# Design review: a minibinder against a DUF86 domain-containing protein

The target is a DUF86 domain-containing protein from Bacillota.

Target sequence: MKEHERNARILSSIISYCEQIDTTVRHFGKEYKIFLNNPIYRNAVSLCILQIGEQVGHLSDNFKLLHKEIPWRDIKLMRNIVAHRYGTVDHSITWDVVENDIPALEAFCRNILKKES

Starting binder sequence: MSEAERIAAALRRAIGEALGGLDTEYISVRHYPQNNGRRHYLFSLDPEVSPYVSRETLERFFRENGIEAIKLEEDGYLLTLDREAMERILRL

Predicted structure:
């Protein structure tokens, strides 16, 4: 399988996890207090963020070099913040990721797939 | 510039100086919204310099300035600053 085809499948997977987060938010409610007080909600969102970070790690180095406008390292580190859930992580950080970073990443991935198709 | 952005820039400068004058282009600091009077920052080092940076020096700098730091799996830290730490960093 060629590199660009593998990267395109990875981007599609990222989009799928972003859509699962959106579905989860619609199901439980788009309010921080609901998120803060419901560990099932937080776990569902966190699993998706972990998978997004894994998928970013599978993107080729060449692809990341071609798209330096995206903060790939920051996206991978966001996964590490979420993975630290049993410690001292402020859930407001995860919520900010849900509200701001996830929609932006999804839009970027869709735009790349549209241009490369 | 917002307060969050001013503090992020001040952190990059102060950390660079603490690391012996490391150019801030190698230092990434991203901010998150304030929560309960605290601000969170994602700090990371460029991979090209990361192996040569003393983690003890970094962690000492954080402790000395009242910055809570959680080490992440990558060469990064989640930093948390209360009002006092924010004011201290802005004055450096």

Every structure and outcome here is a computational prediction, and none comes from an experiment.

## Glutamate 73 to leucine, glutamate 74 to tryptophan, leucine 78 to tyrosine

This mutant is predicted to bind far worse than its parent, the starting sequence, and is dropped. In the parent, binder Glu73 and Glu74 form salt bridges with target Arg79 and Lys76 respectively, while binder Leu78 rests against target Ile81 and Ile93. The mutant has no reliable bound arrangement. Lost charge pairing or added bulk could be responsible.

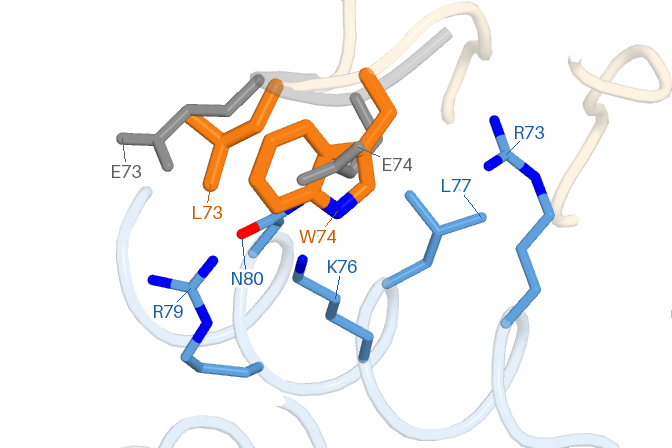
Glutamate 74 to tryptophan and glutamate 73 to leucine, overlaid on the parent's pose, with old side chains gray, new ones orange, and target residues including Lys76 and Arg79 blue. In every panel, a dashed line is a polar contact in that particular model; the discussion ignores those that don't recur across predictions.

## Leucine 45 to methionine, leucine 72 to aspartate, leucine 78 to serine

These replacements make a much poorer predicted binder, so the parent sequence stays. Binder Leu45 only grazes target Arg73, but binder Leu72 and Leu78 together cover target Leu77, Asn80, Ile81 and Ile93. The mutant cannot be placed with confidence, plausibly because small polar side chains suit this largely hydrophobic surface badly.

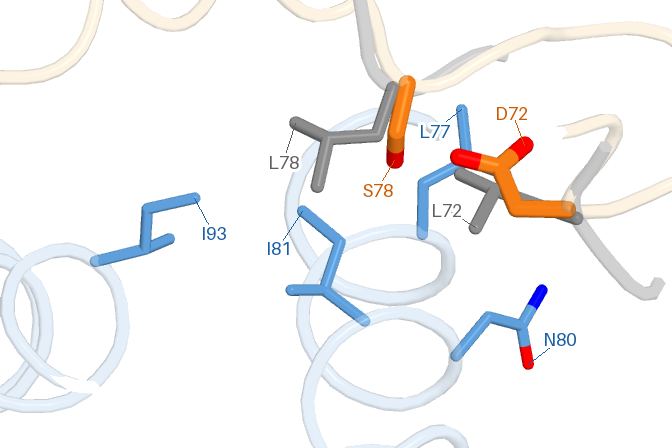
Leucine 72 to aspartate and leucine 78 to serine, overlaid on the parent's pose, with target Leu77, Asn80, Ile81 and Ile93.

## Proline 47 to tryptophan

Predicted binding is about the same with tryptophan, which is not kept. Either residue in this binder loop merely brushes target Arg73, so the large ring finds little to hold. Elsewhere, binder Asn35 loses its packing against target Ser92.

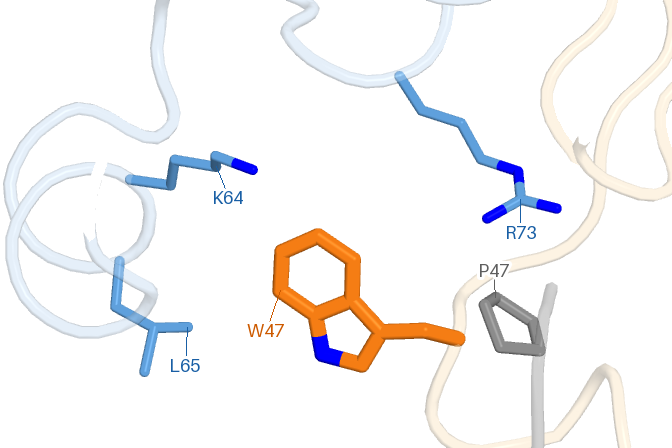
Proline 47 to tryptophan, with target Lys64, Leu65 and Arg73.

## Glycine 76 to alanine

The alanine mutant is a better predicted binder and becomes the parent sequence. Glycine, in the binder's fourth strand, makes no lasting target contact, whereas alanine's methyl group meets target Leu77. Binder Leu45 and Leu72 gain backbone hydrogen bonds to target Arg73 and Asn80 respectively, and binder Glu73 gains a salt bridge with target Arg73. Alanine may both fill a small hydrophobic gap and steady the strand.

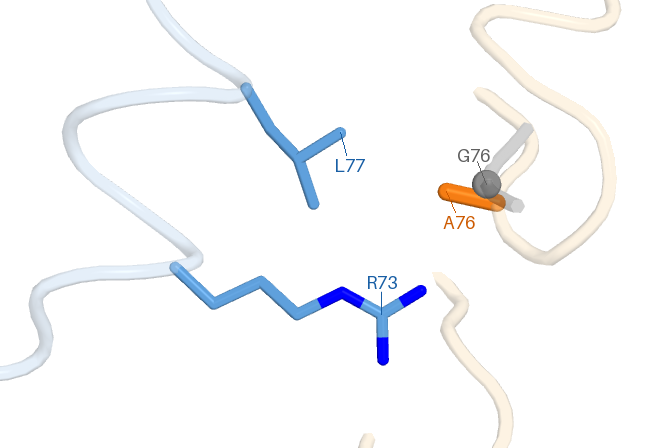
Glycine 76 to alanine, with target Arg73 and Leu77.

## Isoleucine 67 to valine

By the model, this mutant is about as likely to bind as the parent sequence, which stays. Neither side chain in this binder loop touches the target consistently.

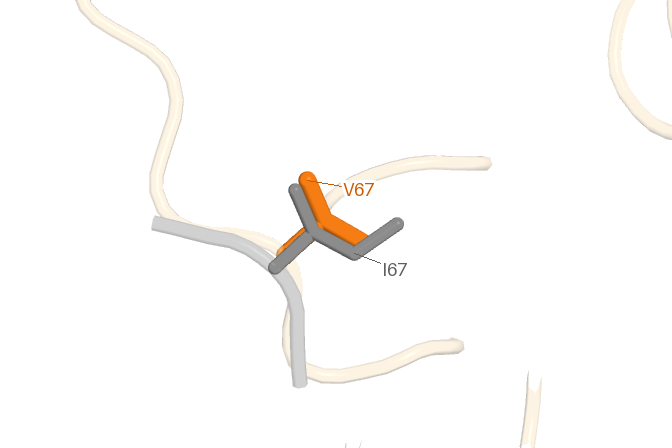
Isoleucine 67 to valine, with no target residue near enough to draw.

## Tyrosine 32 to leucine, histidine 40 to phenylalanine, isoleucine 70 to alanine

The combination is predicted to bind far worse and is discarded. In the parent, binder Tyr32 lies against target Ile93 and Asp96, binder His40 hydrogen-bonds to target Asp90, and binder Ile70 touches target His84. Phenylalanine cannot make histidine's hydrogen bond, and the other replacements shrink contacting side chains. No dependable complex emerges, and the blame cannot be divided.

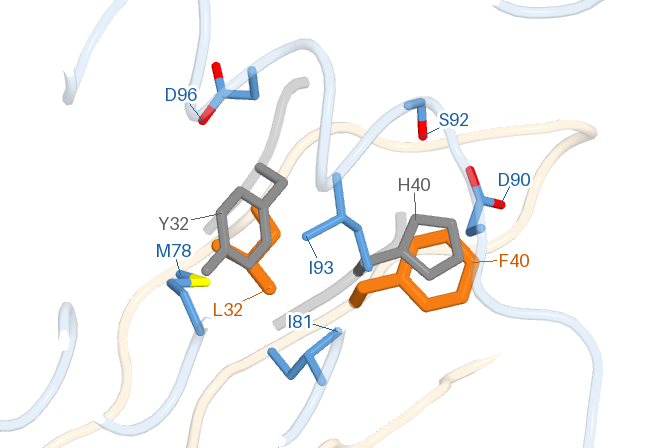
Histidine 40 to phenylalanine and tyrosine 32 to leucine, with target residues including Asp90, Ile93 and Asp96.

## Proline 33 to glycine

Glycine leaves predicted binding essentially unchanged, and the parent sequence stays. Proline, in the binder's first strand, rests on target Asp96, while glycine makes a backbone hydrogen bond to it. Binder Arg30 gains contacts with target Pro71 and Asp74, and binder Tyr32 hydrogen-bonds to that same Asp74. However, Tyr32 leaves target Ile93, and binder Asn35 releases target Asp90 and Ser92, so gains and losses may cancel.

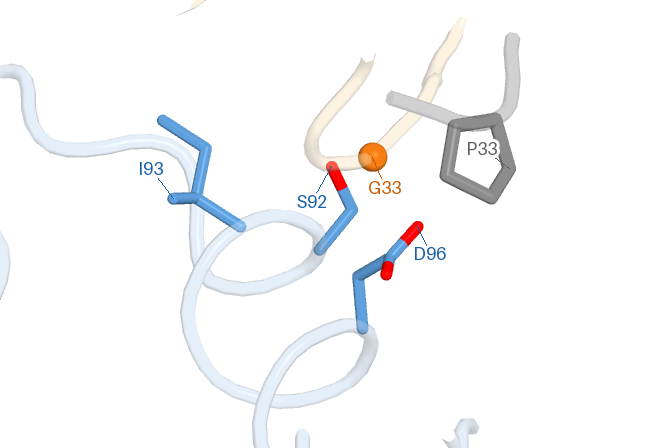
Proline 33 to glycine, with target Ser92, Ile93 and Asp96.

## Arginine 38 to lysine

The lysine mutant is predicted to bind about equally well and is not adopted. This position in the binder's second strand keeps its positive charge and makes no stable target contact either way.

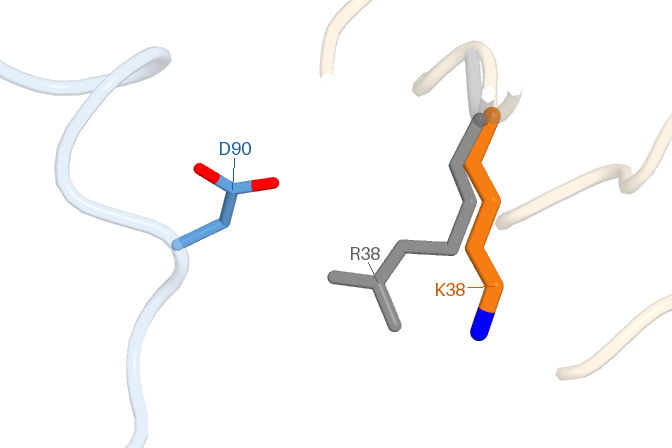
Arginine 38 to lysine, with target Asp90.

## Tyrosine 32 to tryptophan

Tryptophan gives a comparable predicted binder, so tyrosine stays. The larger ring keeps the contacts with target Ile93 and Asp96, reaches target Met78 and adds a hydrogen bond to Asp96. Binder Gln34 picks up target Ser92, but binder Pro33 and Asn35 lose contacts. The site appears to accept a larger aromatic group without net benefit.

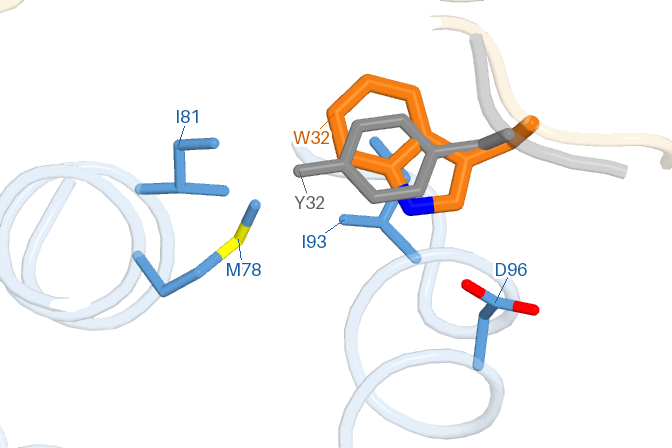
Tyrosine 32 to tryptophan, with target Met78, Ile81, Ile93 and Asp96.

## Serine 44 to glutamine, proline 47 to leucine, aspartate 75 to glutamate

By the model, this mutant is far less likely to bind, and it is dropped. In the parent, binder Ser44 and Pro47 skim target Arg73, with which binder Asp75 forms a salt bridge. The mutant's position on the target is uncertain. Longer side chains might crowd that arginine or misalign the charge pair, but no replacement is isolated.

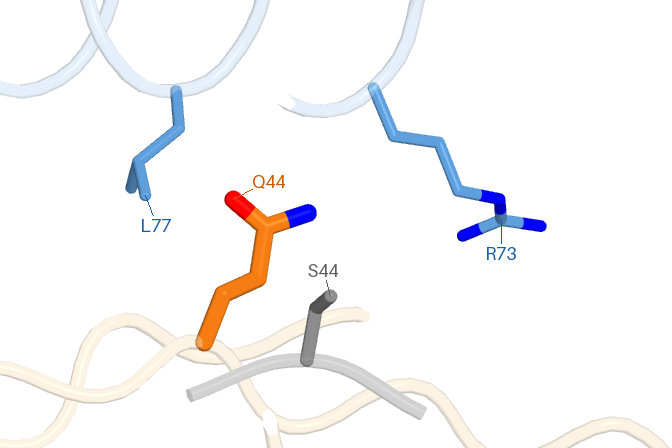
Serine 44 to glutamine, with target Arg73 and Leu77.

## Arginine 38 to tyrosine

Predicted binding hardly moves with tyrosine, and the parent sequence is retained. Like arginine and lysine, it forms no persistent target contact, suggesting that charge matters little at this binder position.

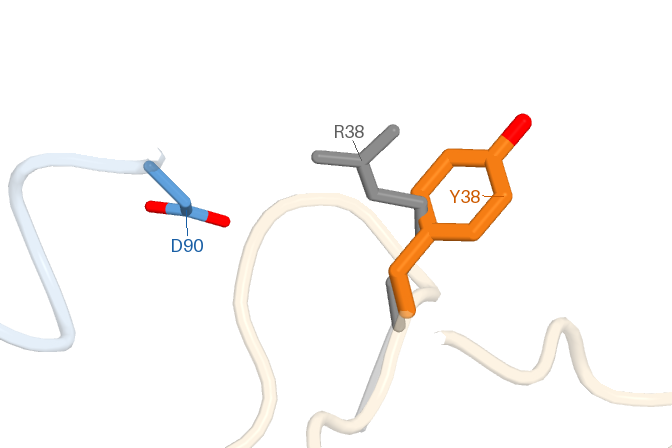
Arginine 38 to tyrosine, with target Asp90.

## Arginine 30 to glutamine

The glutamine mutant is a poorer predicted binder and is not kept. Arg30, in the binder's first strand, forms a salt bridge with target Asp101. Shorter, neutral glutamine loses it and only grazes target Asp74. This acidic patch seems to favor a long, positively charged partner.

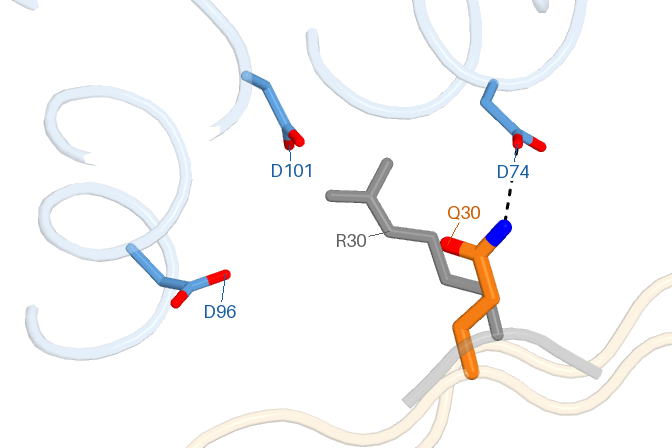
Arginine 30 to glutamine, with target Asp74, Asp96 and Asp101.

## Leucine 72 to tyrosine

With tyrosine, the design is predicted to bind far worse, so leucine stays. Leu72, in the binder's third strand, nestles against target Asn80 and Ile81 and makes a backbone hydrogen bond to Asn80. The mutant yields no trustworthy complex, perhaps because the rigid ring is too bulky for this spot on the target helix.

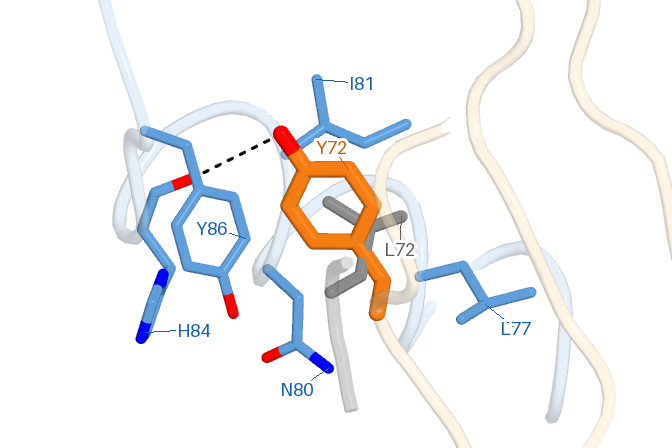
Leucine 72 to tyrosine, with target residues including Leu77, Asn80 and Ile81.

## Leucine 72 to glutamate

Glutamate makes the design less likely to bind, by the model, and is set aside, though it costs less than tyrosine. It still touches target Ile81 and adds a hydrogen bond to target His84 and a salt bridge with target Arg85. However, leucine's contacts with target Asn80 disappear, and binder Leu42 and Ile70 lose packing against target Asp74 and His84 respectively. The new polar bonds apparently do not repay the loss of leucine's fit.

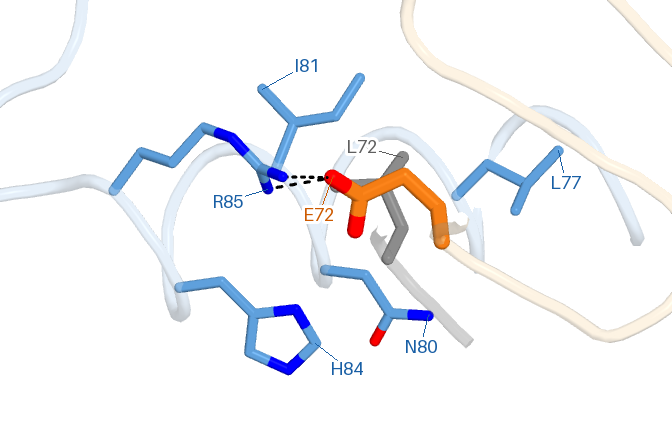
Leucine 72 to glutamate, with target residues including Asn80, Ile81, His84 and Arg85.

## Glutamate 73 to tyrosine

This replacement produces a much poorer predicted binder and is discarded. Binder Glu73 pairs with target Arg73 and lies along target Leu77, whereas the mutant settles into no convincing arrangement. Losing the negative charge is a likely cause, although the ring's bulk may contribute.

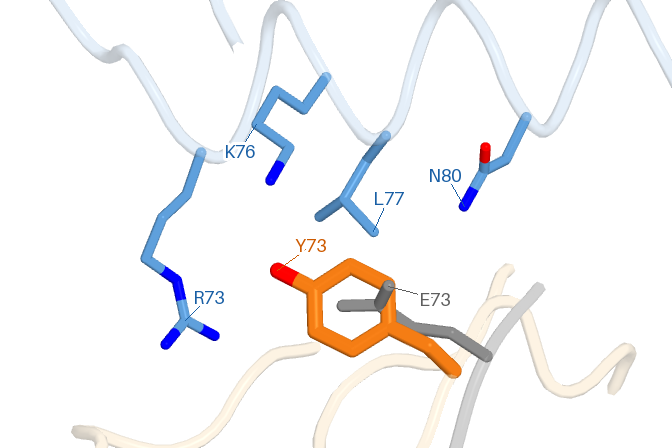
Glutamate 73 to tyrosine, with target Arg73, Lys76, Leu77 and Asn80.

## Arginine 38 to glutamate, leucine 45 to methionine, leucine 72 to tyrosine

The model finds this mutant far less likely to bind, and the parent sequence stands. In the parent, binder Arg38 has no regular target partner, while binder Leu45 and Leu72 make backbone hydrogen bonds to target Arg73 and Asn80 respectively. The mutant cannot be positioned reliably. Tyrosine at binder position 72 causes a large loss alone and could account for this one.

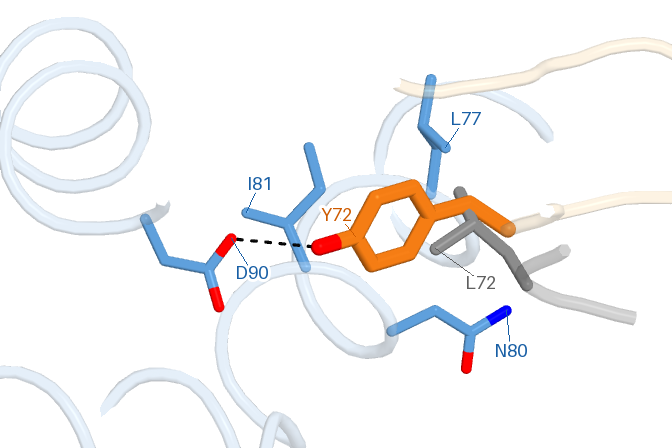
Leucine 72 to tyrosine, with target Leu77, Asn80, Ile81 and Asp90.

## Proline 33 to glycine, arginine 55 to methionine, glutamate 74 to aspartate

This mutant is predicted to bind better and becomes the parent sequence. Binder Gly33 exchanges proline's packing against target Asp96 for a backbone hydrogen bond. Binder Arg30 gains contact with target Pro71 and a salt bridge with target Asp74, which binder Tyr32 now touches as it leaves target Ile93.

Binder positions 55, in the second helix, and 74, in a loop, hold no steady contact before or after. Since glycine alone gives similar contacts without a predicted gain, one or both of the other replacements probably contribute, in a way the contacts do not explain.

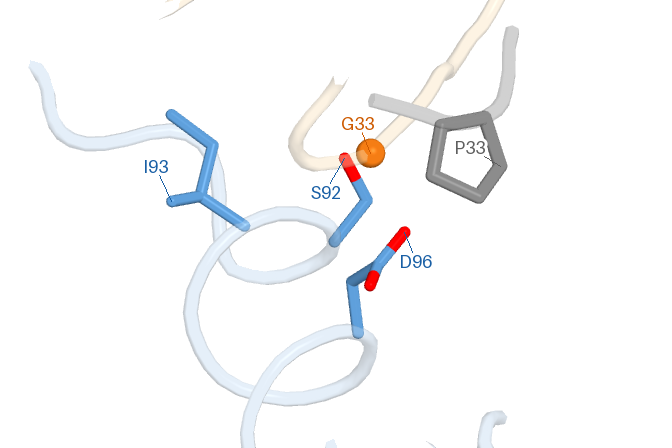
Proline 33 to glycine, with target Ser92, Ile93 and Asp96.

## Tyrosine 32 to glutamine, serine 44 to glycine, glutamate 73 to aspartate

Together these give a poorer predicted binder and are not carried forward. In the parent, binder Tyr32 lies against target Asp74, Met78, Val97 and Asp101, hydrogen-bonding to the last. Glutamine bonds to target Asp96 and Asp101 but loses the ring's packing. Binder Gly44 retains little of serine's contact with target Arg73. Binder Asp73 pairs with target Lys76, giving up target Arg73 and Leu77. Reduced packing across these sites may explain the decline.

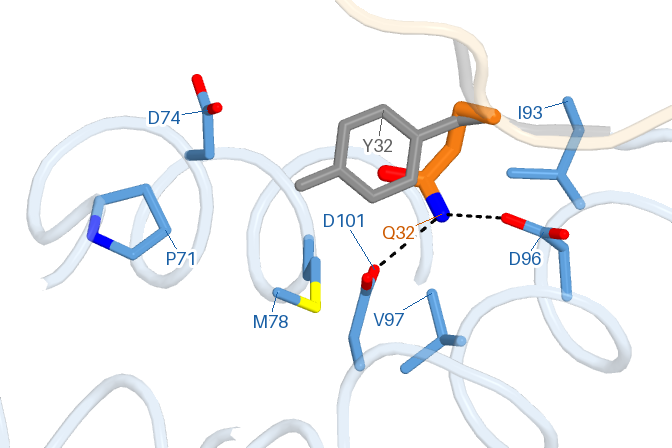
Tyrosine 32 to glutamine, with target residues including Met78, Asp96, Val97 and Asp101.

## Isoleucine 7 to valine

By the model, the valine mutant is more likely to bind, and it is kept. Neither residue, in the binder's first helix, maintains contact with the target. Binder Glu73 gains a hydrogen bond to target Asn80, but the contacts do not show how valine would cause that.

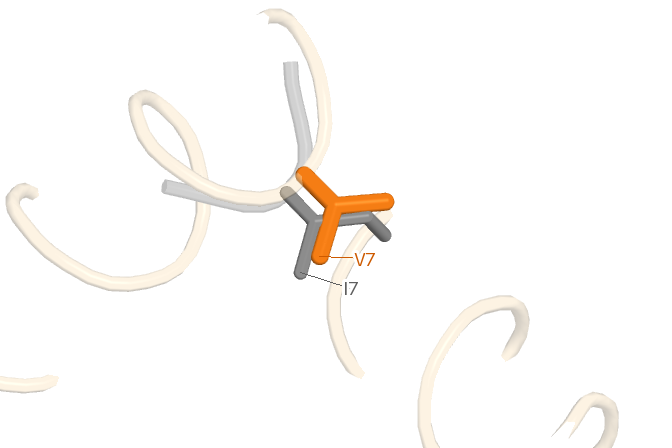
Isoleucine 7 to valine, with no target residue near enough to draw.

## The resulting design and what the target wants

The best design carries isoleucine 7 to valine, proline 33 to glycine, arginine 55 to methionine, glutamate 74 to aspartate and glycine 76 to alanine. It is predicted to bind far better than the starting sequence, with a confidently modelled interface.

Final binder sequence: MSEAERVAAALRRAIGEALGGLDTEYISVRHYGQNNGRRHYLFSLDPEVSPYVSMETLERFFRENGIEAIKLEDDAYLLTLDREAMERILRL

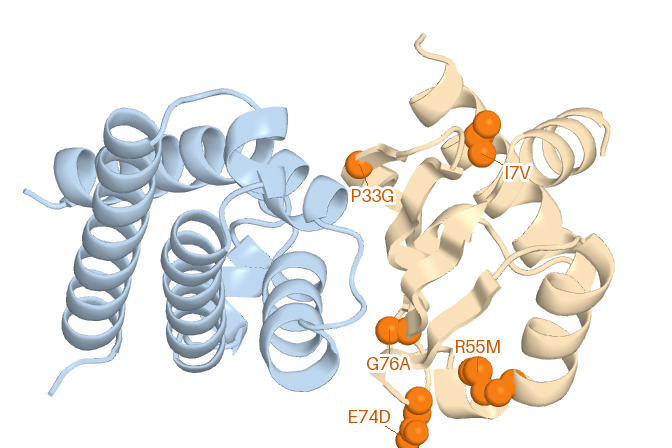
The final complex, with the target pale blue, the binder pale orange and side chains that differ from the start as orange spheres.

The predictions favor a binder whose strands place compact hydrophobic side chains among complementary charges. Target Leu77 and Ile81 suit leucine at binder position 72, with alanine at 76 also meeting Leu77. Target Asp74 and Asp101 suit arginine at binder position 30, and target Arg73 suits glutamate at binder position 73. Near target Met78, binder position 32 appears to prefer an aromatic ring, either tyrosine or tryptophan. Binder Gly33 bonds to target Asp96 but helps only in combination.

The predictions also favor keeping binder His40 against target Asp90, binder Leu78 against target Ile93, and binder Ser44 and Asp75 beside target Arg73, though that evidence comes only from combined replacements. They disfavor tyrosine at binder positions 72 and 73, glutamate at 72 and glutamine at 30, and show no benefit from the single replacements tried at 38, 47 and 67.